Mutations in a minibinder against a RING-type E3 ubiquitin transferase

The target was a RING-type E3 ubiquitin transferase from Euphorbiaceae.

Target sequence: MDILESQSSEHIEEIFLRLPEELAGVYLEEQQKERHQREQTIRNLPPPLDYDTYKTTTSITECAICLDEFGSGDLCRLLPLCKHIYHFECINQWLLEELTCPICRSPIVNP

Starting binder: RKKPRKRAKLKRKKRKRLKKILERMKKKRVQQFVEFVFEYFVNFVNKIGENTPEIIAKIKFIIANFYKRFIEVLD

Backbone model:
């Protein structure tokens, strides 16, 4: 109510025209802040390892992001809570956008 | 002989697919934000008693233009 206390139609239209651009600026700033926080979370994950390290302990043979099979010498990242494995480049780019497992859709760290 | 070319083409296809997935994730977040802005304005005009068909249509038009411009900026 406060912002429209004047109740003039000129002020209402001006607010509706200006507010979306101001909200877009706030949205973009918040997105940059959240991305920076995700980068910090990713840095704290266990380091990526060669797929050969996991080969005998997992039944997973392909990356669900790119749909390519893991090869010997491929750098992979194991997500610590769900134990799903992905190519390092694939999962890192996914995690910069969303801190979830692509298969589980659950958070990759405890909140 | 074809192994280096096949490997380079597969790597490009892999990058293209990942880029499309990430773009969808970004578009979904923008769409959710725009829907939140629309609901905010509708709820606001409901509270002040200005919930007329003309005002709601104006809100829809403004939000649709905002969405279009915002998507273009993110590209």
């Amino acid at each position: 109510m406060d912002i429209l206390e004047s109740q003039s139609s000129e002020h209402i239209e001006e607010i509706f025209l200006r507010l979306p651009e101001e909200l877009a600026g706030v949205y973009l700033e918040e997105q940059q802040k959240e991305r920076h926080q995700r980068e910090q979370t990713i840095r704290n994950l266990p380091p990526p390892l060669d797929y050969d390290t996991y080969k005998t302990t997992t039944s997973i043979t392909e990356c669900a992001i790119c749909l390519d099979e893991f090869g010997s010498g491929d750098l992979c990242r194991l997500l610590p809570l769900c134990k799903h494995i992905y190519h390092f480049e694939c999962i890192n780019q996914w995690l910069l956008e969303e801190l979830t497992c692509p298969i589980c859709r659950s958070p990759i760290v405890n909140p | 002989r074809k192994k280096p070319r096949k490997r380079a083409k597969l790597k490009r296809k892999k990058r293209k697919r990942l880029k499309k997935i990430l773009e969808r994730m970004k578009k979904k977040r923008v769409q959710q934000f725009v829907e939140f802005v629309f609901e905010y304005f509708v709820n606001f005009v409901n509270k002040i008693g200005e919930n007329t068909p003309e005002i709601i249509a104006k809100i829809k038009f403004i939000i649709a233009n905002f969405y279009k411009r915002f998507i273009e900026v993110l590209d």

All structures and changes in binding described here were predicted by a computational model, and none was measured.

Mutant 1. The binder mutations F33L+F44M+I48V made binding less likely, by the model, than for the starting design, which remained the parent. In the parent, F33 lay against target L23 and Y27, while F44 had no stable contact and I48 only grazed target M1. The mutant could not be placed reliably on the target. Losing the ring at position 33 was a plausible cause, though it was not tested alone.

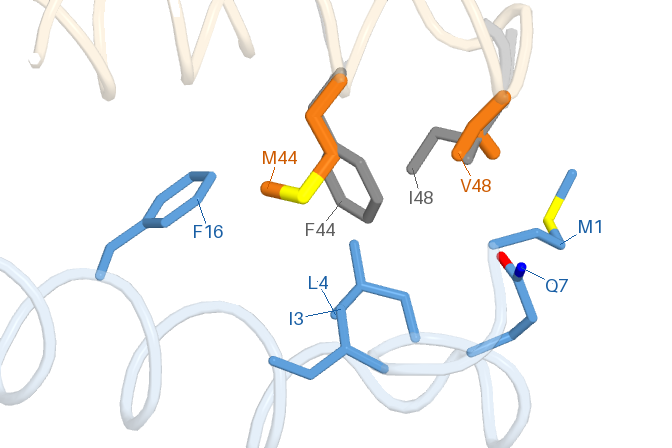
F44M and I48V are overlaid on the parent's pose near target M1, L4 and F16, with old side chains gray, new ones orange and target residues blue. Only one of the repeated predictions is pictured each time, with dashes for its possible hydrogen bonds; some don't hold up in repeat predictions, and the text doesn't count them.

Mutant 2. L18Y+I21Y+R29Y was less likely to bind than the parent, by the model. Binder L18 and I21 had rested on target Q93 and W94, and R29 had hydrogen-bonded to target Q31 and the E97 backbone while forming a salt bridge with E97. Tyrosine offered no positive charge for that bridge, and no dependable complex emerged.

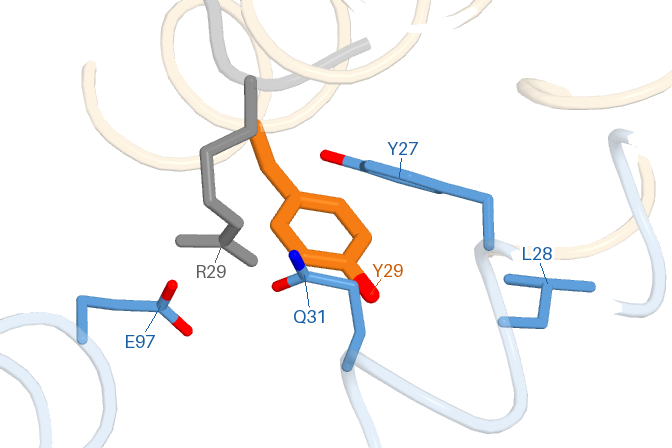
R29Y is shown with target Y27, Q31 and E97.

Mutant 3. With L10E+F33H+I59L, the predicted chance of binding fell. The parent's L10 had no regular partner, but its F33 covered target L23 and Y27, and its I59 met target F16. The more polar histidine may have suited its hydrophobic neighbours poorly, although the mutant's placement was too uncertain to tell.

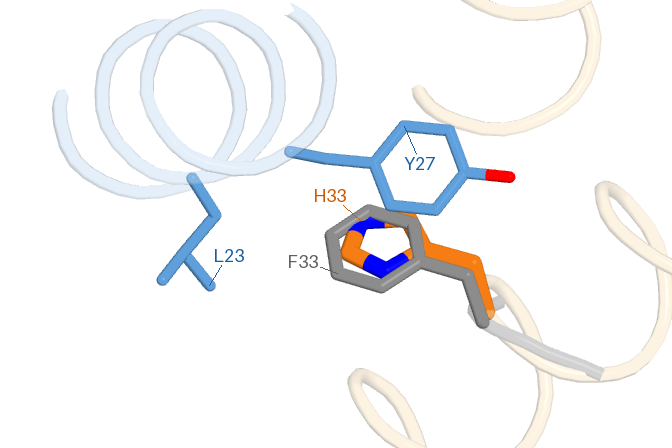
F33H appears beside target L23 and Y27.

Mutant 4. The model rated L18I+F41D+K58M less likely to bind. The mutations put a charge where binder F41 had met hydrophobic target F16 and L19, removed the salt bridge from K58 to target E13, and reshaped the side chain facing target Q93. Burying aspartate is generally costly, but no reliable structure was available to separate these effects.

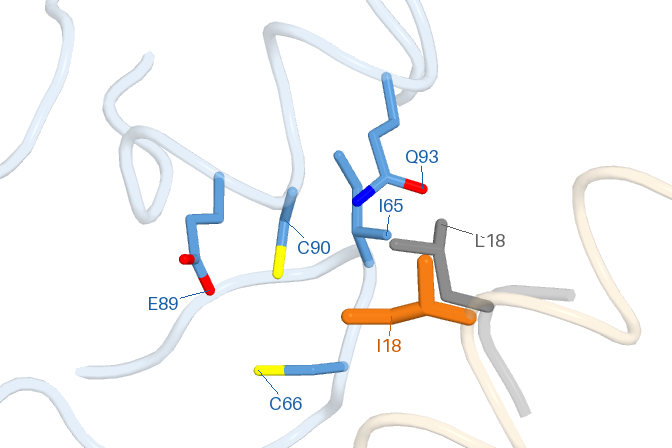
L18I is overlaid on the parent's pose near target C66, C90 and Q93.

Mutant 5. F44N+I62G+L74G lowered the modelled likelihood of binding. Of the original residues, only I62 had a firm contact, with target F16, while L74 just brushed target L28. The mutant had no well-defined bound position. Its glycines removed side chains and may also have loosened the binder's second helix.

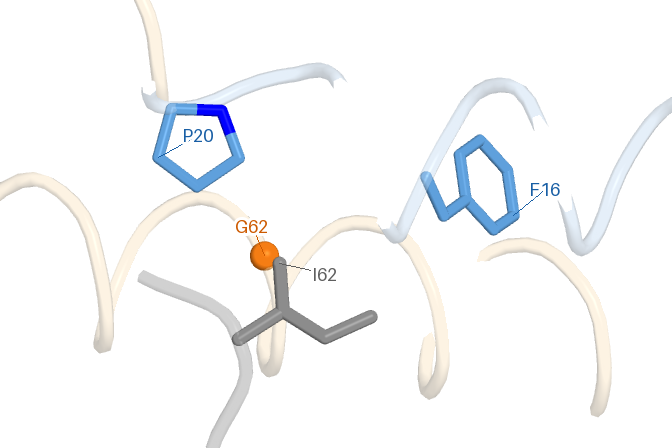
I62G is shown next to target F16 and P20.

Mutant 6. R17Y+K26I+I59L was less likely to bind, by the model. Binder R17 had hydrogen-bonded to the backbone of target I65 and leaned on L67, K26 had paired with target E97, and I59 had touched target F16. Giving up positive charges against an acidic target may have hurt, but the new contacts could not be established.

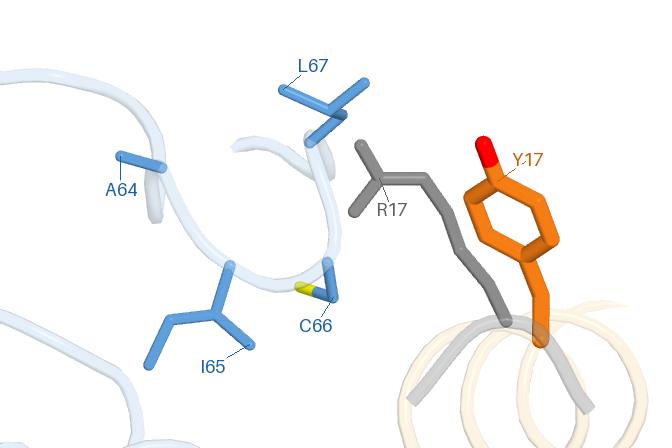
R17Y is laid onto the parent's pose beside target I65, C66 and L67.

Mutant 7. Binding was predicted to be less likely for I21G+L22H+M25W. In the parent, I21 and M25 shared target W94, M25 also reached target E97 and E98, and L22 met target Q93. Glycine could have left a gap and tryptophan could have crowded the site, though the model settled on no convincing arrangement.

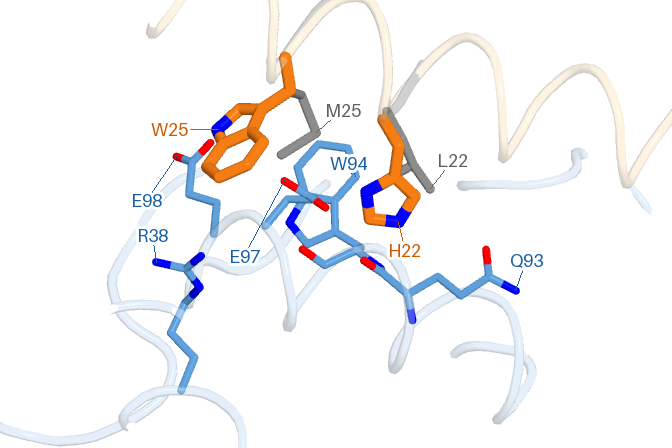
M25W and L22H are overlaid on the parent's pose near target Q93, W94, E97 and E98.

Mutant 8. L22R+F44M+E50Q came out of the model less likely to bind. Binder L22 had lain against target Q93, whereas F44 and E50 had no lasting contacts. With the mutant's position unresolved, the contacts did little to explain the result.

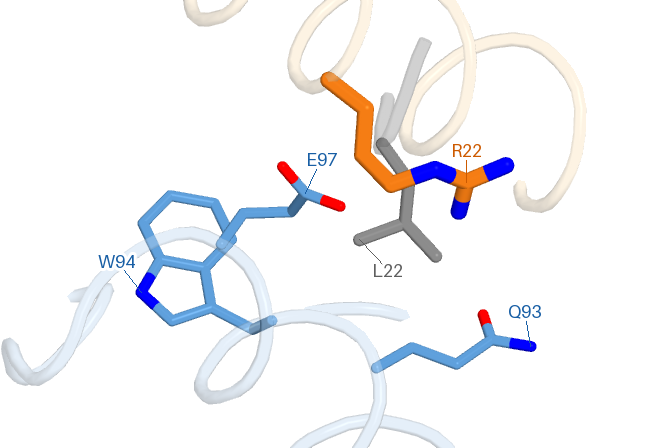
L22R appears with target Q93, W94 and E97.

Mutant 9. K26V+F33L+F70M reduced the predicted likelihood of binding, so the starting design was still the parent. The mutations removed the charge paired with target E97 and the rings that had covered target L23, A24, Y27 and L28. Either loss could have mattered, and the mutant yielded no trustworthy complex.

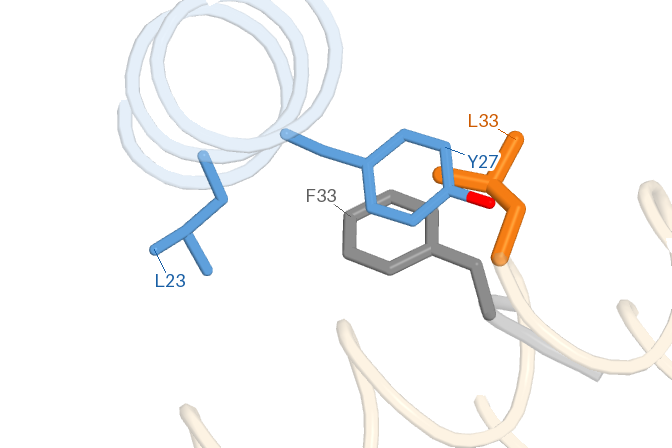
F33L is shown against target L23 and Y27.

Mutant 10. L10K+F41L+I55N was far more likely to bind, by the model, and became the parent. Binder positions 10 and 55, previously without stable partners, now made contact: K10 with target D68, and N55 with target F16. L41 kept the old contacts with target F16 and L19. Elsewhere, binder I21, V37 and F44 gained target I65, P20 and I15 respectively, while R29 lost its hydrogen bond to target Q31. Lysine plausibly suited the acidic D68, and the smaller leucine may have let the helices settle together, but no mutation could be credited alone.

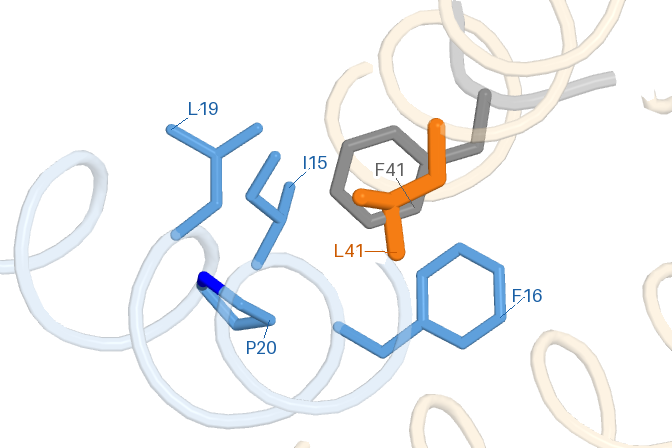
F41L is shown among target I15, F16, L19 and P20.

Mutant 11. L22V+K26R+V37E was less likely to bind than the new parent, by the model. Binder R26 kept the salt bridge with target E97 but sat near target R35, a possible source of repulsion. V22 touched target E97 instead of Q93, and E37 lost target P20 while placing a charge against L23. The binder shifted, gaining contacts with target Y27 and Q31, but its R17 let go of target I65 and L67 and its F33 left target L23.

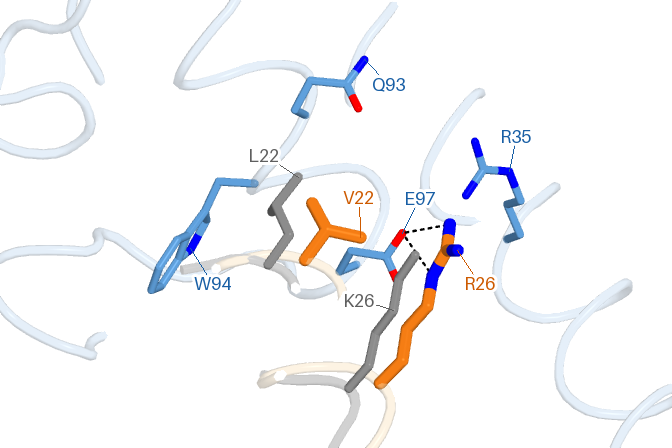
K26R and L22V appear with target R35, Q93 and E97.

Mutant 12. For M25R+I48V+K58R, the modelled likelihood of binding dropped sharply. The parent's M25 had lain on target W94 and E98, I48 on target I12, and K58 on target F16 with a salt bridge to E13. The mutant could not be positioned with confidence. Arginine may have fitted the methionine's site badly, and valine may have been too short at position 48.

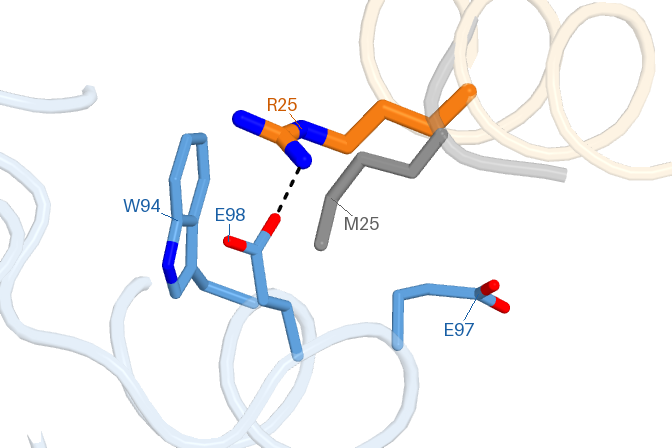
M25R is shown beside target W94, E97 and E98.

Mutant 13. K3M+E50Q+N55G was far less likely to bind, by the model. Binder position 3 had no stable contact before or after, and Q50 traded packing on target I12 for a hydrogen bond to S9. G55 and binder I59 both lost target F16, F44 lost target I15, and the hydrogen bond from R17 moved from the backbone of target I65 to that of C66. Glycine may have frayed the second helix where it met F16.

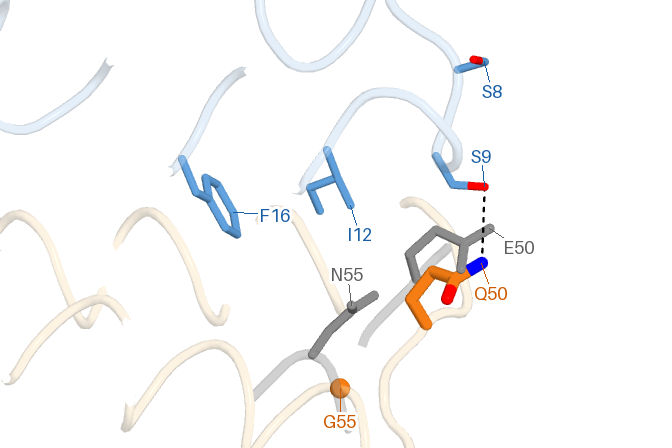
E50Q and N55G are shown with target S9, I12 and F16.

Mutant 14. The model found V30M+L41I+F70M less likely to bind. Binder V30 had scarcely reached target Y27, whereas M30 packed against it and added a backbone hydrogen bond, and binder Y40 gained target M1 and L4. However, I41 and binder N55 lost target F16, M70 lost target L28, and binder R17 and I21 lost packing on target C66 and I65. These losses apparently outweighed the gains.

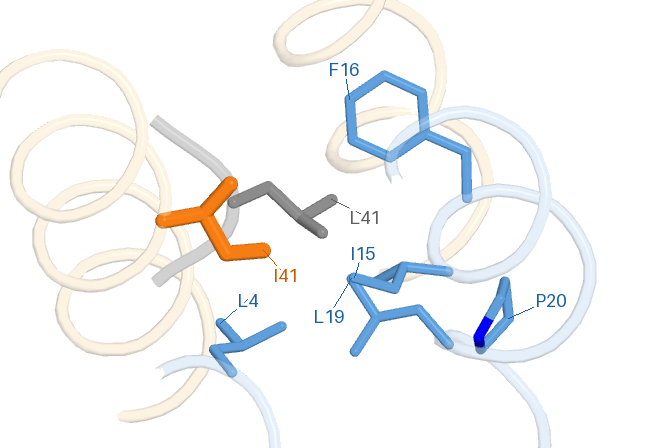
L41I appears near target I15, F16 and L19.

Mutant 15. V30L+V45L+I48L raised the predicted likelihood of binding and was carried forward as the parent. L30 rested on target Y27, L45 met target I12 instead of F16, and L48 met target S8 instead of I12. Binder R29 regained its hydrogen bond to target Q31, Y40 reached target M1, and F33 moved from target L23 to V26, while R17 and I21 lost target I65. Leucine reaches further than valine and favors helices more than valine or isoleucine, so both packing and helix stability may have contributed.

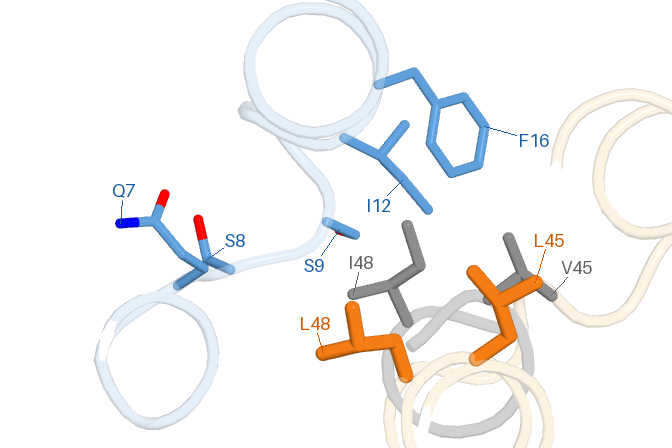
I48L and V45L are shown with target S8, I12 and F16.

Mutant 16. M25L+Y40Q+F70I made binding less likely, by the model. L25 kept target W94 and E98 but not E97, and Q40 gave up the tyrosine's contacts with target M1 and L4. I70 retained target A24, Y27 and L28. Binder L30 and V73 gained contacts with target Y27 and L28, but F33, F44 and N55 lost target V26, I15 and F16. Thinner coverage of the target's N-terminal region was one possible explanation.

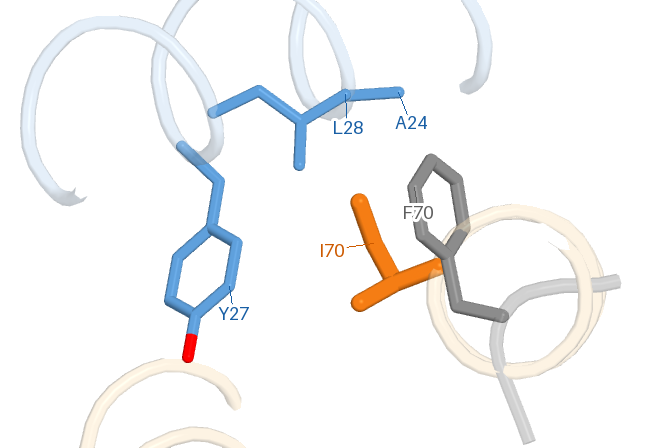
F70I is shown against target A24, Y27 and L28.

The best design was mutant 15, which carried L10K+V30L+F41L+V45L+I48L+I55N. By the model, it was far more likely to bind than the starting design, and its interface was predicted with confidence.

Final binder: RKKPRKRAKKKRKKRKRLKKILERMKKKRLQQFVEFVFEYLVNFLNKLGENTPENIAKIKFIIANFYKRFIEVLD

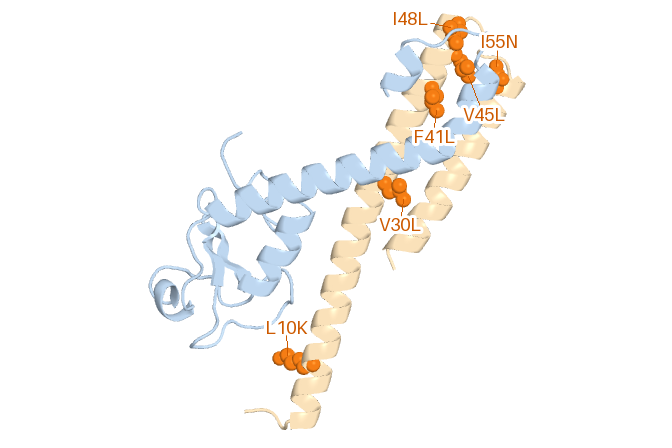
The whole final complex is shown with the target pale blue, the binder pale orange and the side chains that differ from the start as orange spheres.

The predictions favored broad hydrophobic coverage of the target's N-terminal helices. Binder N55, K58, I59 and I62 surrounded target F16, with L41 on target L19. Binder L30, F33, F66 and F70 gathered around target Y27, while Y40, F44, L45 and L48 extended the interface over target M1, L4, S8, I12 and I15. The preferred combination had leucine at binder positions 30, 41, 45 and 48, asparagine at 55, and aromatic rings at 33, 40 and 70.

On the RING region, the predictions favored nonpolar side chains flanked by positive charges. Binder L18, I21, L22 and M25 covered target Q93 and W94, K10 and K14 formed salt bridges with target D68, and K26 and R29 did so with target E97, although R29 also lay near target R38.

Because every mutant combined several mutations, preferences at single positions remained inferences. The predictions disfavored designs that put glycine in the binder's helices, set acids against hydrophobic target residues at binder positions 37 or 41, brought arginine at 26 close to target R35, or replaced binder M25, F33 or F70.